Side-chain changes in a minibinder against a transglycosylase SLT domain-containing protein

The target, a transglycosylase SLT domain-containing protein: MFIDLPIHDGLPTQPLSHQERCTAVNIAAQDKNVPRDYLNLLIISEGGKKGTAQQNANKSWDLGPAQVNTIHKKHIEKHYPDKTWRDVAYDTQLNINISADIFRGCLVHKTVNWNIWEAVGCYNSKTVKHKTNYLLRTMSVWDRIKKSPAESCRNYW

The starting binder, 87 residues long: MKKFSSVSAEKFVSLFLKISNPFSFESVTDEDIKALEIIQSEYEAGGGDEPVQLLTDDPNDYSVITASFMDYLFSKYKRYLEWKKNR

Here is the predicted structure of the unmutated complex.
């Protein structure tokens, strides 16, 4: 799985339209039973494009629209066994489905217990400082989405 | 933009997380309530319709909370207070 990434050549990126994002978000939120508006918040806050790939200091990679981290290798292999890391980076529906799986895992975690904003912090959190900074960034994005019907997924399918 | 002197970014997020969900209401302390009252008072004293800048651990780093999100925080706090009153 890891060896199929052309990381030494870079992955070309492709734009992600609001329509494509929202179609994937609505399907994933329904299928994974997570709040649609907060899943959309996570995707916009991560800010990835199709094919975006960024290496972290610990040598893991953040991939695609939702910046899905490769530490989720075991989950992805179990639930999406025919998919590659290239698929995770470029297939918007797959990428956002995995993001919803991670967000669902945060929601049901015993320390979160369906506190939605704790689950938002859990999505990206490595440390207390990173969780705080992530939440502050997502609070700003939340306000922007409320003011912009085009960024909301309520009217997209 | 106003600089808040009463609360750090970490404390602000901690308080918000406690009052944003009823499952966390029992974890709210008297110290938390005092901090929320001070935040509300400082925000209202400043006119209440502008973004606020919170303190961070790094003086070259800062966190900005929109006026809309401050109103959201206080709506959650009001809901907590009504829950507490009716317990």
């Amino acid at each position: 799985m890891f060896i199929d990434l052309p990381i030494h050549d870079g992955l070309p990126t492709q734009p992600l339209s609001h329509q494509e994002r929202c179609t994937a978000v609505n399907i994933a939120a329904q299928d994974k039973n997570v709040p649609r508006d907060y899943l959309n918040l996570l995707i916009i806050s991560e800010g990835g494009k199709k094919g975006t790939a960024q290496q972290n200091a610990n040598k893991s990679w953040d991939l695609g629209p939702a910046q899905v981290n490769t530490i989720h290798k075991k989950h992805i292999e179990k639930h999406y066994p025919d998919k590659t890391w290239r698929d995770v980076a470029y297939d918007t529906q797959l990428n956002i489905n995995i993001s919803a799986d991670i967000f669902r895992g945060c929601l049901v975690h015993k320390t979160v217990n369906w506190n939605i904003w704790e689950a938002v912090g859990c999505y990206n959190s490595k440390t207390v400082k990173h969780k705080t900074n992530y939440l502050l960034r997502t609070m700003s994005v939340w306000d922007r989405i409320k003011k912009s019907p085009a960024e909301s997924c309520r009217n997209y399918w | 933009m106003k600089k808040f002197s009463s609360v750090s970014a970490e404390k602000f997020v901690s308080l918000f997380l406690k009052i944003s969900n009823p499952f966390s209401f029992e974890s709210v302390t008297d110290e938390d309530i005092k901090a929320l009252e001070i935040i509300q008072s400082e925000y209202e004293a400043g006119g209440g319709d502008e973004p606020v800048q919170l303190l961070t651990d790094d003086p070259n780093d800062y966190s900005v909370i929109t006026a809309s999100f401050m109103d959201y925080l206080f709506s959650k706090y009001k809901r907590y207070l009504e829950w507490k009153k009716n317990r």

The target site is mostly helical. Trp117, Leu135, Leu136, Met139 and Trp142 offer a hydrophobic surface, accompanied by polar Lys129, Thr132 and Asp143 and a loop from Val112 to Asn115. Residues numbered above 100 are the target's; the rest are the binder's unless marked.

All structures and outcomes here are computed predictions, not laboratory measurements. Each design modifies the reference, the best sequence so far, and is compared with it.

1. Problem: Glu10, in the binder's first helix, rests against Thr132. What does leucine in place of Glu10 do? Solution: The design ranks about level, and the reference stays. Leucine also meets Thr132, suggesting that this contact needs no charge.

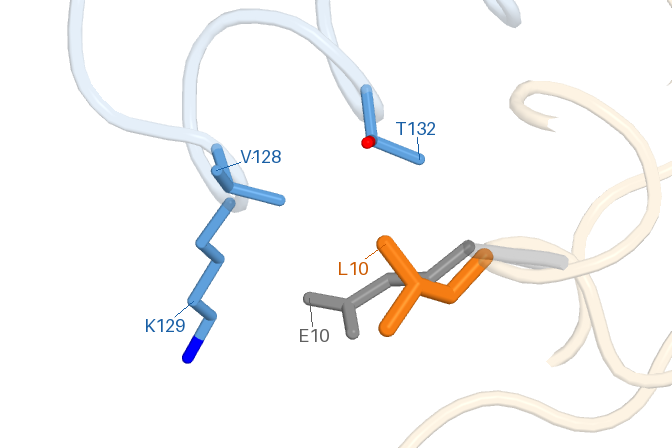
Leucine in place of Glu10, with the old side chain gray, the new one orange, and target Val128, Lys129 and Thr132 blue. Only one of the repeated predictions is pictured each time, with dashes for its possible hydrogen bonds; the text follows the consensus of the predictions, so the two can differ.

2. Problem: Ile65, on the second strand, grazes Leu136. How does methionine in place of Ile65 fare? Solution: The ranking hardly moves, so isoleucine remains. Methionine's contact is equally marginal, which may explain the tie, although Ala9 now meets Leu136.

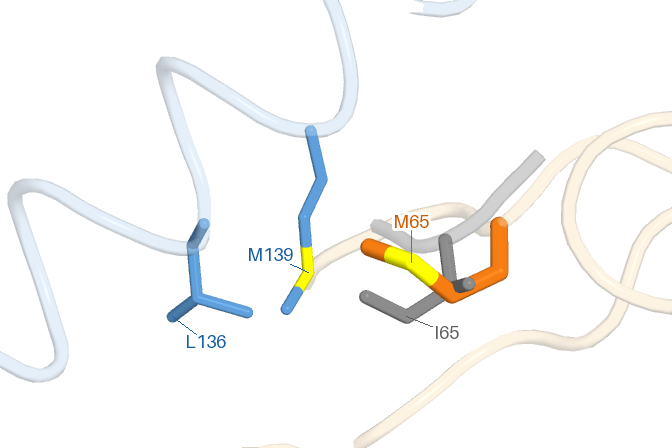
Methionine in place of Ile65, with target Leu136 and Met139.

3. Problem: Phe16, in the first helix, lies against Trp117 and Met139. What follows from tyrosine in place of Phe16? Solution: This design ranks lower and is dropped. It has no reliably predicted pose; possibly the added hydroxyl is costly to bury among hydrophobic neighbours.

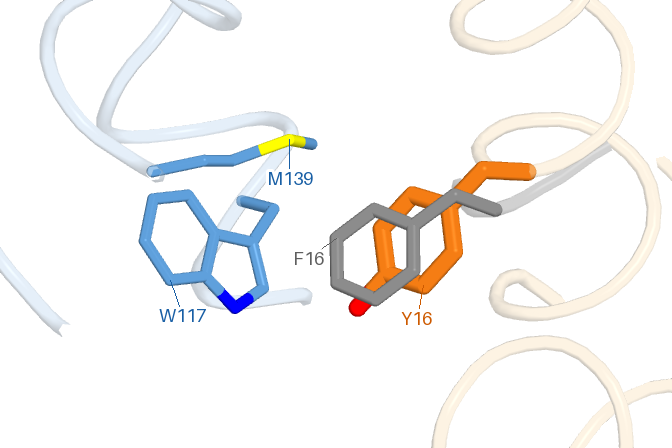
Tyrosine in place of Phe16, with target Trp117 and Met139.

4. Problem: Neighbouring Leu17 contacts Trp117, Glu118 and Leu135, while its backbone hydrogen-bonds to Asn115. What about phenylalanine in place of Leu17? Solution: A far weaker binder is expected, and leucine stays. The binder's placement becomes uncertain, perhaps because a rigid ring cannot fit leucine's space.

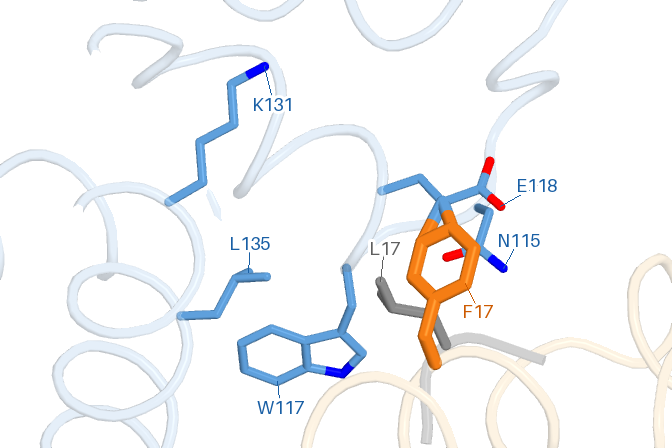
Phenylalanine in place of Leu17, with target Asn115, Trp117, Glu118 and Leu135.

5. Problem: Phe23, in the second helix, brushes Asn113 and Trp114. Where does serine in place of Phe23 rank? Solution: It ranks far higher and becomes the reference. Serine lightly touches Val112, Asn113 and Asn115, and Asn21 loses its hydrogen bond to the Trp114 backbone. These contacts do not explain the gain, though a small polar residue may suit this loop.

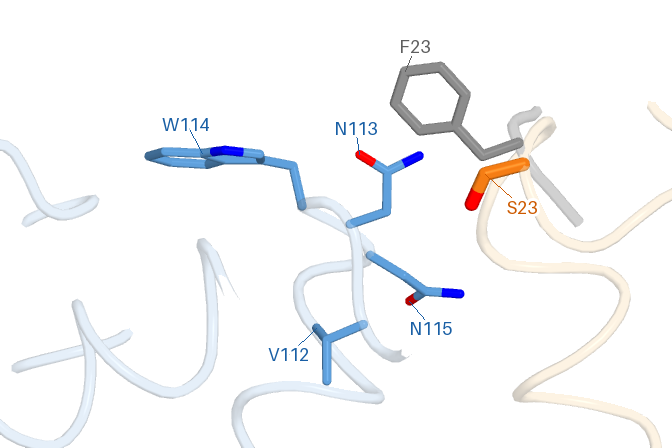
Serine in place of Phe23, with target Val112 through Asn115.

6. Problem: Ser23 skims that loop, while Ala35, in the third helix, has no lasting target contact. What comes of lysine in place of Ser23 with glycine in place of Ala35? Solution: The pair is inferior by the score and is discarded. Lysine only grazes Asn113, and Ser24 loses its hydrogen bond to Asn115, although Asp57 gains a salt bridge to Lys129 and Ser63 meets Leu136. Lysine may disturb the loop contacts, or glycine may loosen its helix.

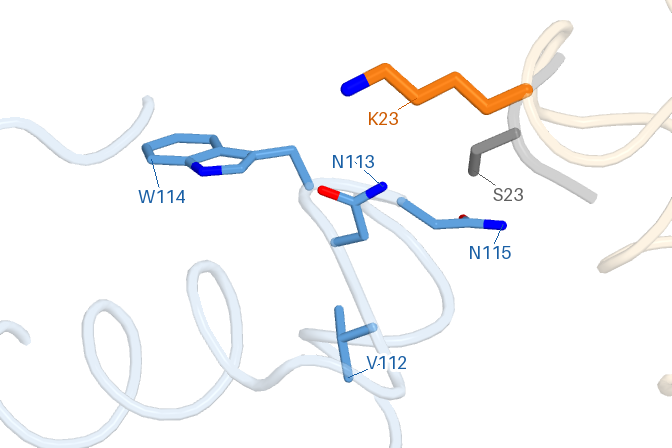
Lysine in place of Ser23, with target Val112 through Asn115.

7. Problem: Ser20, in the first helix, hydrogen-bonds to Asn115. How does aspartate in place of Ser20 compare? Solution: It ranks worse, so serine remains. Aspartate lies against Trp117, but positions 17, 20 and 24 lose their hydrogen bonds to Asn115. A new bond from Asn21 to Asn115 apparently cannot compensate.

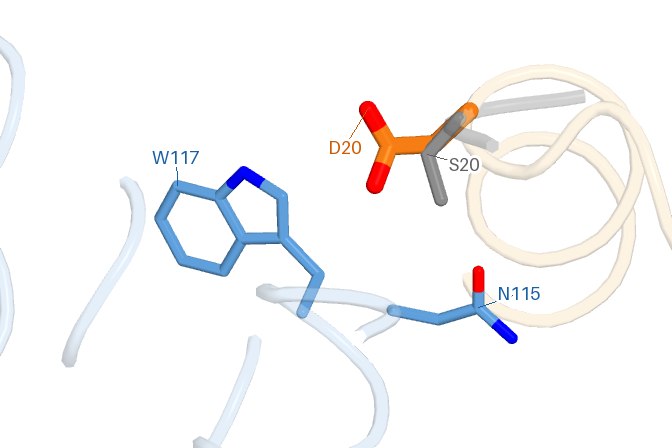
Aspartate in place of Ser20, with target Asn115 and Trp117.

8. Problem: Tyr72, in the fourth helix, leans on Trp117 and hydrogen-bonds to it. What happens with threonine in place of Tyr72? Solution: Predicted binding is weaker, and tyrosine is kept. Threonine makes no persistent target contact, probably because it is too short.

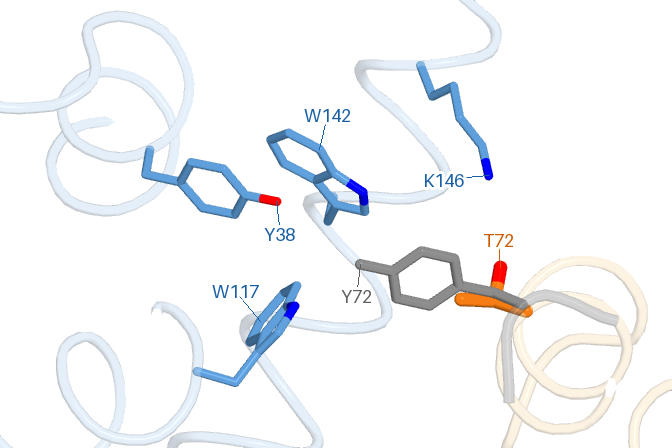
Threonine in place of Tyr72, with target Tyr38, Trp117, Trp142 and Lys146.

9. Problem: Asn21, in a binder loop, rests on Asn115. What does serine in place of Asn21 bring? Solution: The design ranks better and is the new reference. Serine keeps that contact, Ser20 now meets Trp117, and Ser23 hydrogen-bonds to the Asn113 backbone. The smaller side chain may let its neighbours settle closer.

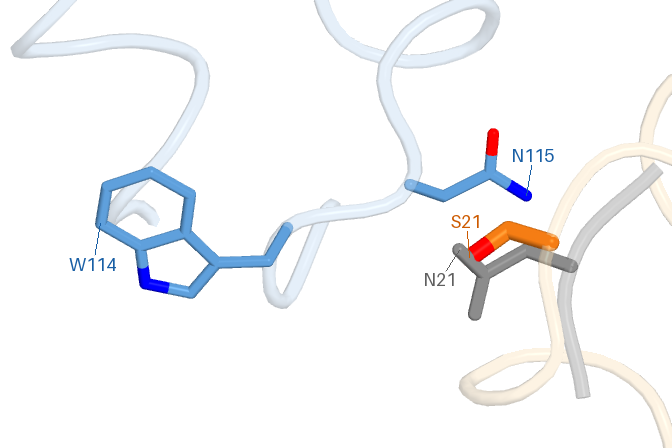
Serine in place of Asn21, with target Trp114 and Asn115.

10. Problem: Phe16 contacts Trp117 and Met139, while Leu54, on the first strand, just reaches Leu136. What results from proline in place of Phe16 with isoleucine in place of Leu54? Solution: The design ranks far lower, and neither change is kept. No dependable pose emerges. Proline, which removes the ring and tends to break helices, is the likelier cause, but its effect is not isolated.

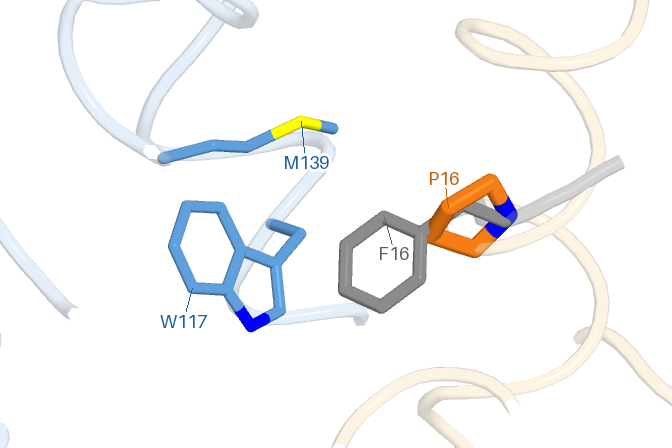
Proline in place of Phe16, laid onto the earlier design's pose, with target Trp117 and Met139.

11. Problem: Tyr80, in the fourth helix, has no regular target contact. How does phenylalanine in place of Tyr80 fare? Solution: The two rank about equally, and the reference holds. Phenylalanine also stays off the target, so the hydroxyl seems unimportant to the interface.

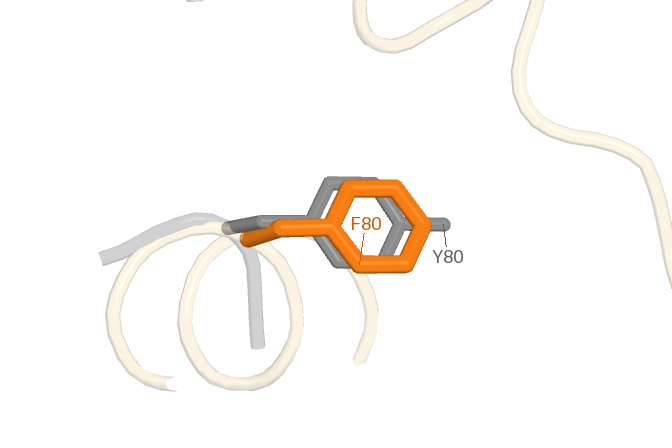
Phenylalanine in place of Tyr80, with no target residue near enough to draw.

12. Problem: Ser20 now touches Trp117 besides bonding to Asn115. What about glutamine in place of Ser20? Solution: By the score it is inferior, and serine stays. Glutamine preserves both contacts, but Ser23 loses its bond to the Asn113 backbone. Like aspartate, this larger residue appears to unsettle nearby hydrogen bonds.

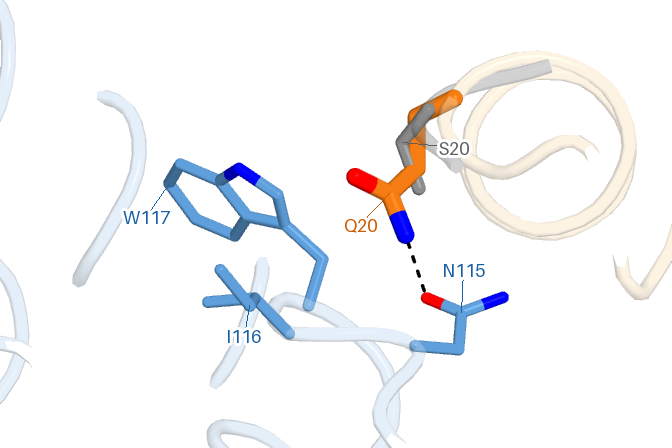
Glutamine in place of Ser20, with target Asn115, Ile116 and Trp117.

13. Problem: Ser63, on the second strand, lightly touches Leu136. Where does valine in place of Ser63 rank? Solution: It roughly ties and is not adopted. Valine sits more fully against Leu136, but that extra hydrophobic contact seems to add little.

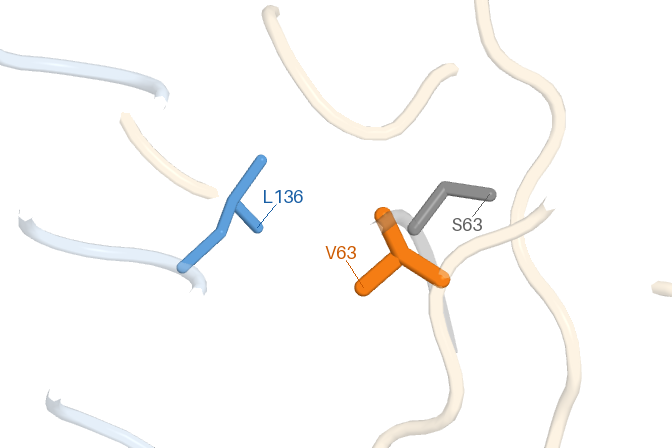
Valine in place of Ser63, with target Leu136.

14. Problem: Glu10 still lies against Thr132. What does aspartate in place of Glu10 do? Solution: The ranking is essentially unchanged, and glutamate remains. Aspartate hydrogen-bonds to Thr132; together with the leucine result, this suggests a tolerant position.

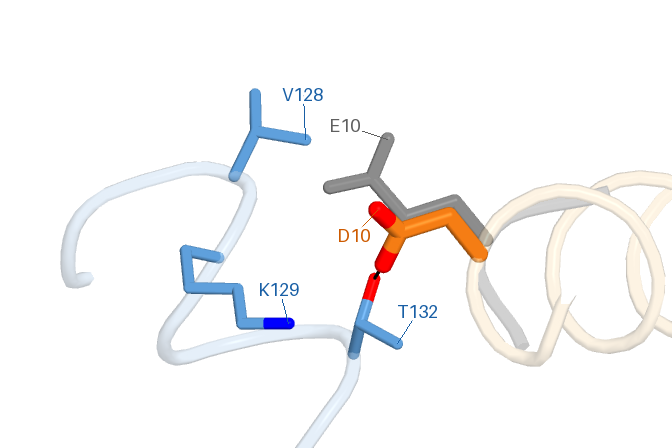
Aspartate in place of Glu10, with target Val128, Lys129 and Thr132.

15. Problem: Ala9, in the first helix, skims Thr132 and Leu136. What follows from tyrosine in place of Ala9? Solution: The design ranks far worse and is set aside. Tyrosine presses on both residues and Asp57 pairs with Lys129, but Glu10 leaves Thr132, Ser20 leaves Trp117, and Ser23 loses its bond to Asn113. The bulky ring may shift the whole binder.

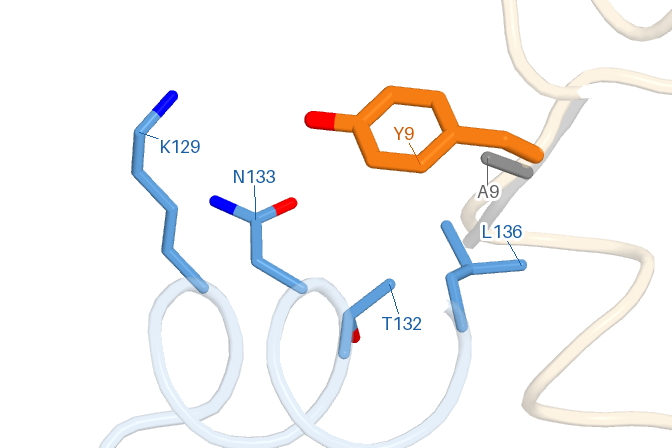
Tyrosine in place of Ala9, with target Lys129, Thr132, Asn133 and Leu136.

16. Problem: In the binder's loops, Phe4 makes no sustained target contact and Thr66 grazes Asp143. How does proline in place of Phe4 with serine in place of Thr66 compare? Solution: Superior by the score, this design becomes the reference. Pro4 stays off the target, while Ser66 rests against Asp143 and hydrogen-bonds to it. Asp57 gains a salt bridge to Lys129 and Ser63 meets Leu136, though Glu10 leaves Thr132. The Ser66 bond plausibly helps, but neither change is tested alone.

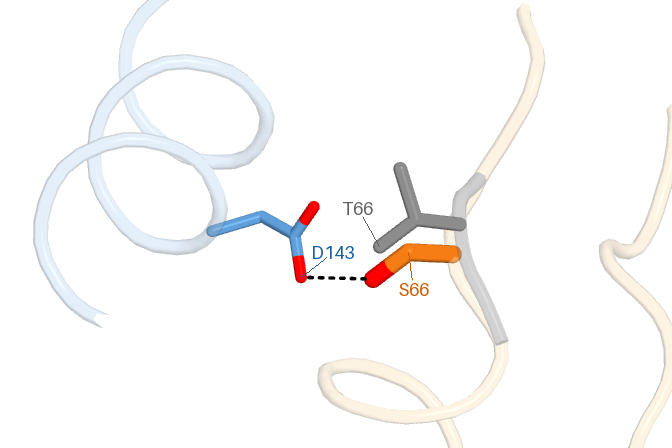
Serine in place of Thr66, with target Asp143.

17. Problem: Val13, in the first helix, sits against Thr132, Leu135 and Leu136. What happens with tyrosine in place of Val13? Solution: The design is expected to be a much weaker binder, so valine stays. Its pose cannot be assigned with confidence; the ring is probably too large for this space.

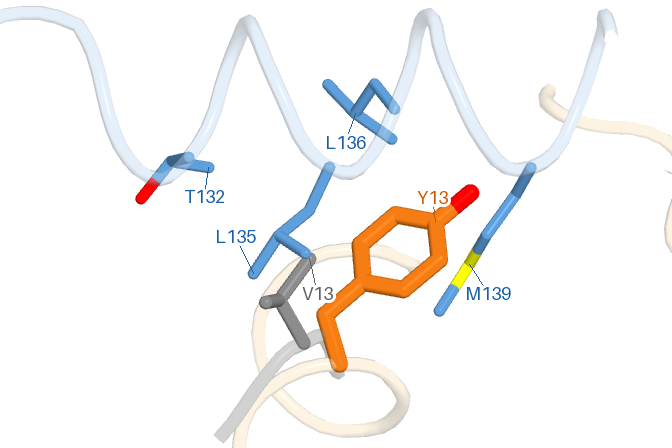
Tyrosine in place of Val13, with target Thr132, Leu135, Leu136 and Met139.

The best overall is design 16: MKKPSSVSAEKFVSLFLKISSPSSFESVTDEDIKALEIIQSEYEAGGGDEPVQLLTDDPNDYSVISASFMDYLFSKYKRYLEWKKNR

It carries Pro4, Ser21, Ser23 and Ser66, ranks far higher than the start, and has a confidently predicted interface.

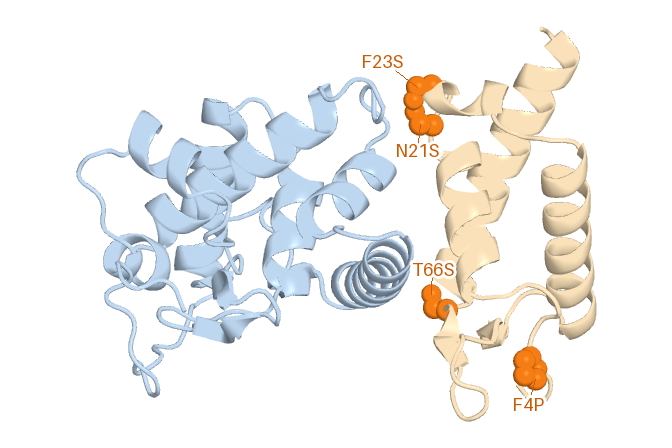
The final complex, with the target pale blue, the binder pale orange, and side chains that differ from the start as orange spheres.

What does this target want? The predictions favor a closely fitted hydrophobic centre: compact Val13 and aliphatic Leu17 around Leu135, and aromatic Phe16 against Trp117 and Met139. Tyr72 supplies a ring that reaches Trp117 and Trp142, with hydrogen bonds to target Tyr38 and Trp117. Phe12 and Phe69 also cover Met139, though neither is varied.

Around that centre, they favor small polar residues: serines at 20, 21, 23 and 24 facing the Asn115 loop. Ser66 at Asp143 and Asp57 at Lys129 belong to the best design, with their separate contributions unresolved. Positions 10, 63, 65 and 80 tolerate the changes tried. The predictions argue against large rings at 9, 13, 17 and 23, tyrosine and probably proline at 16, larger residues at 20, and a short side chain at 72.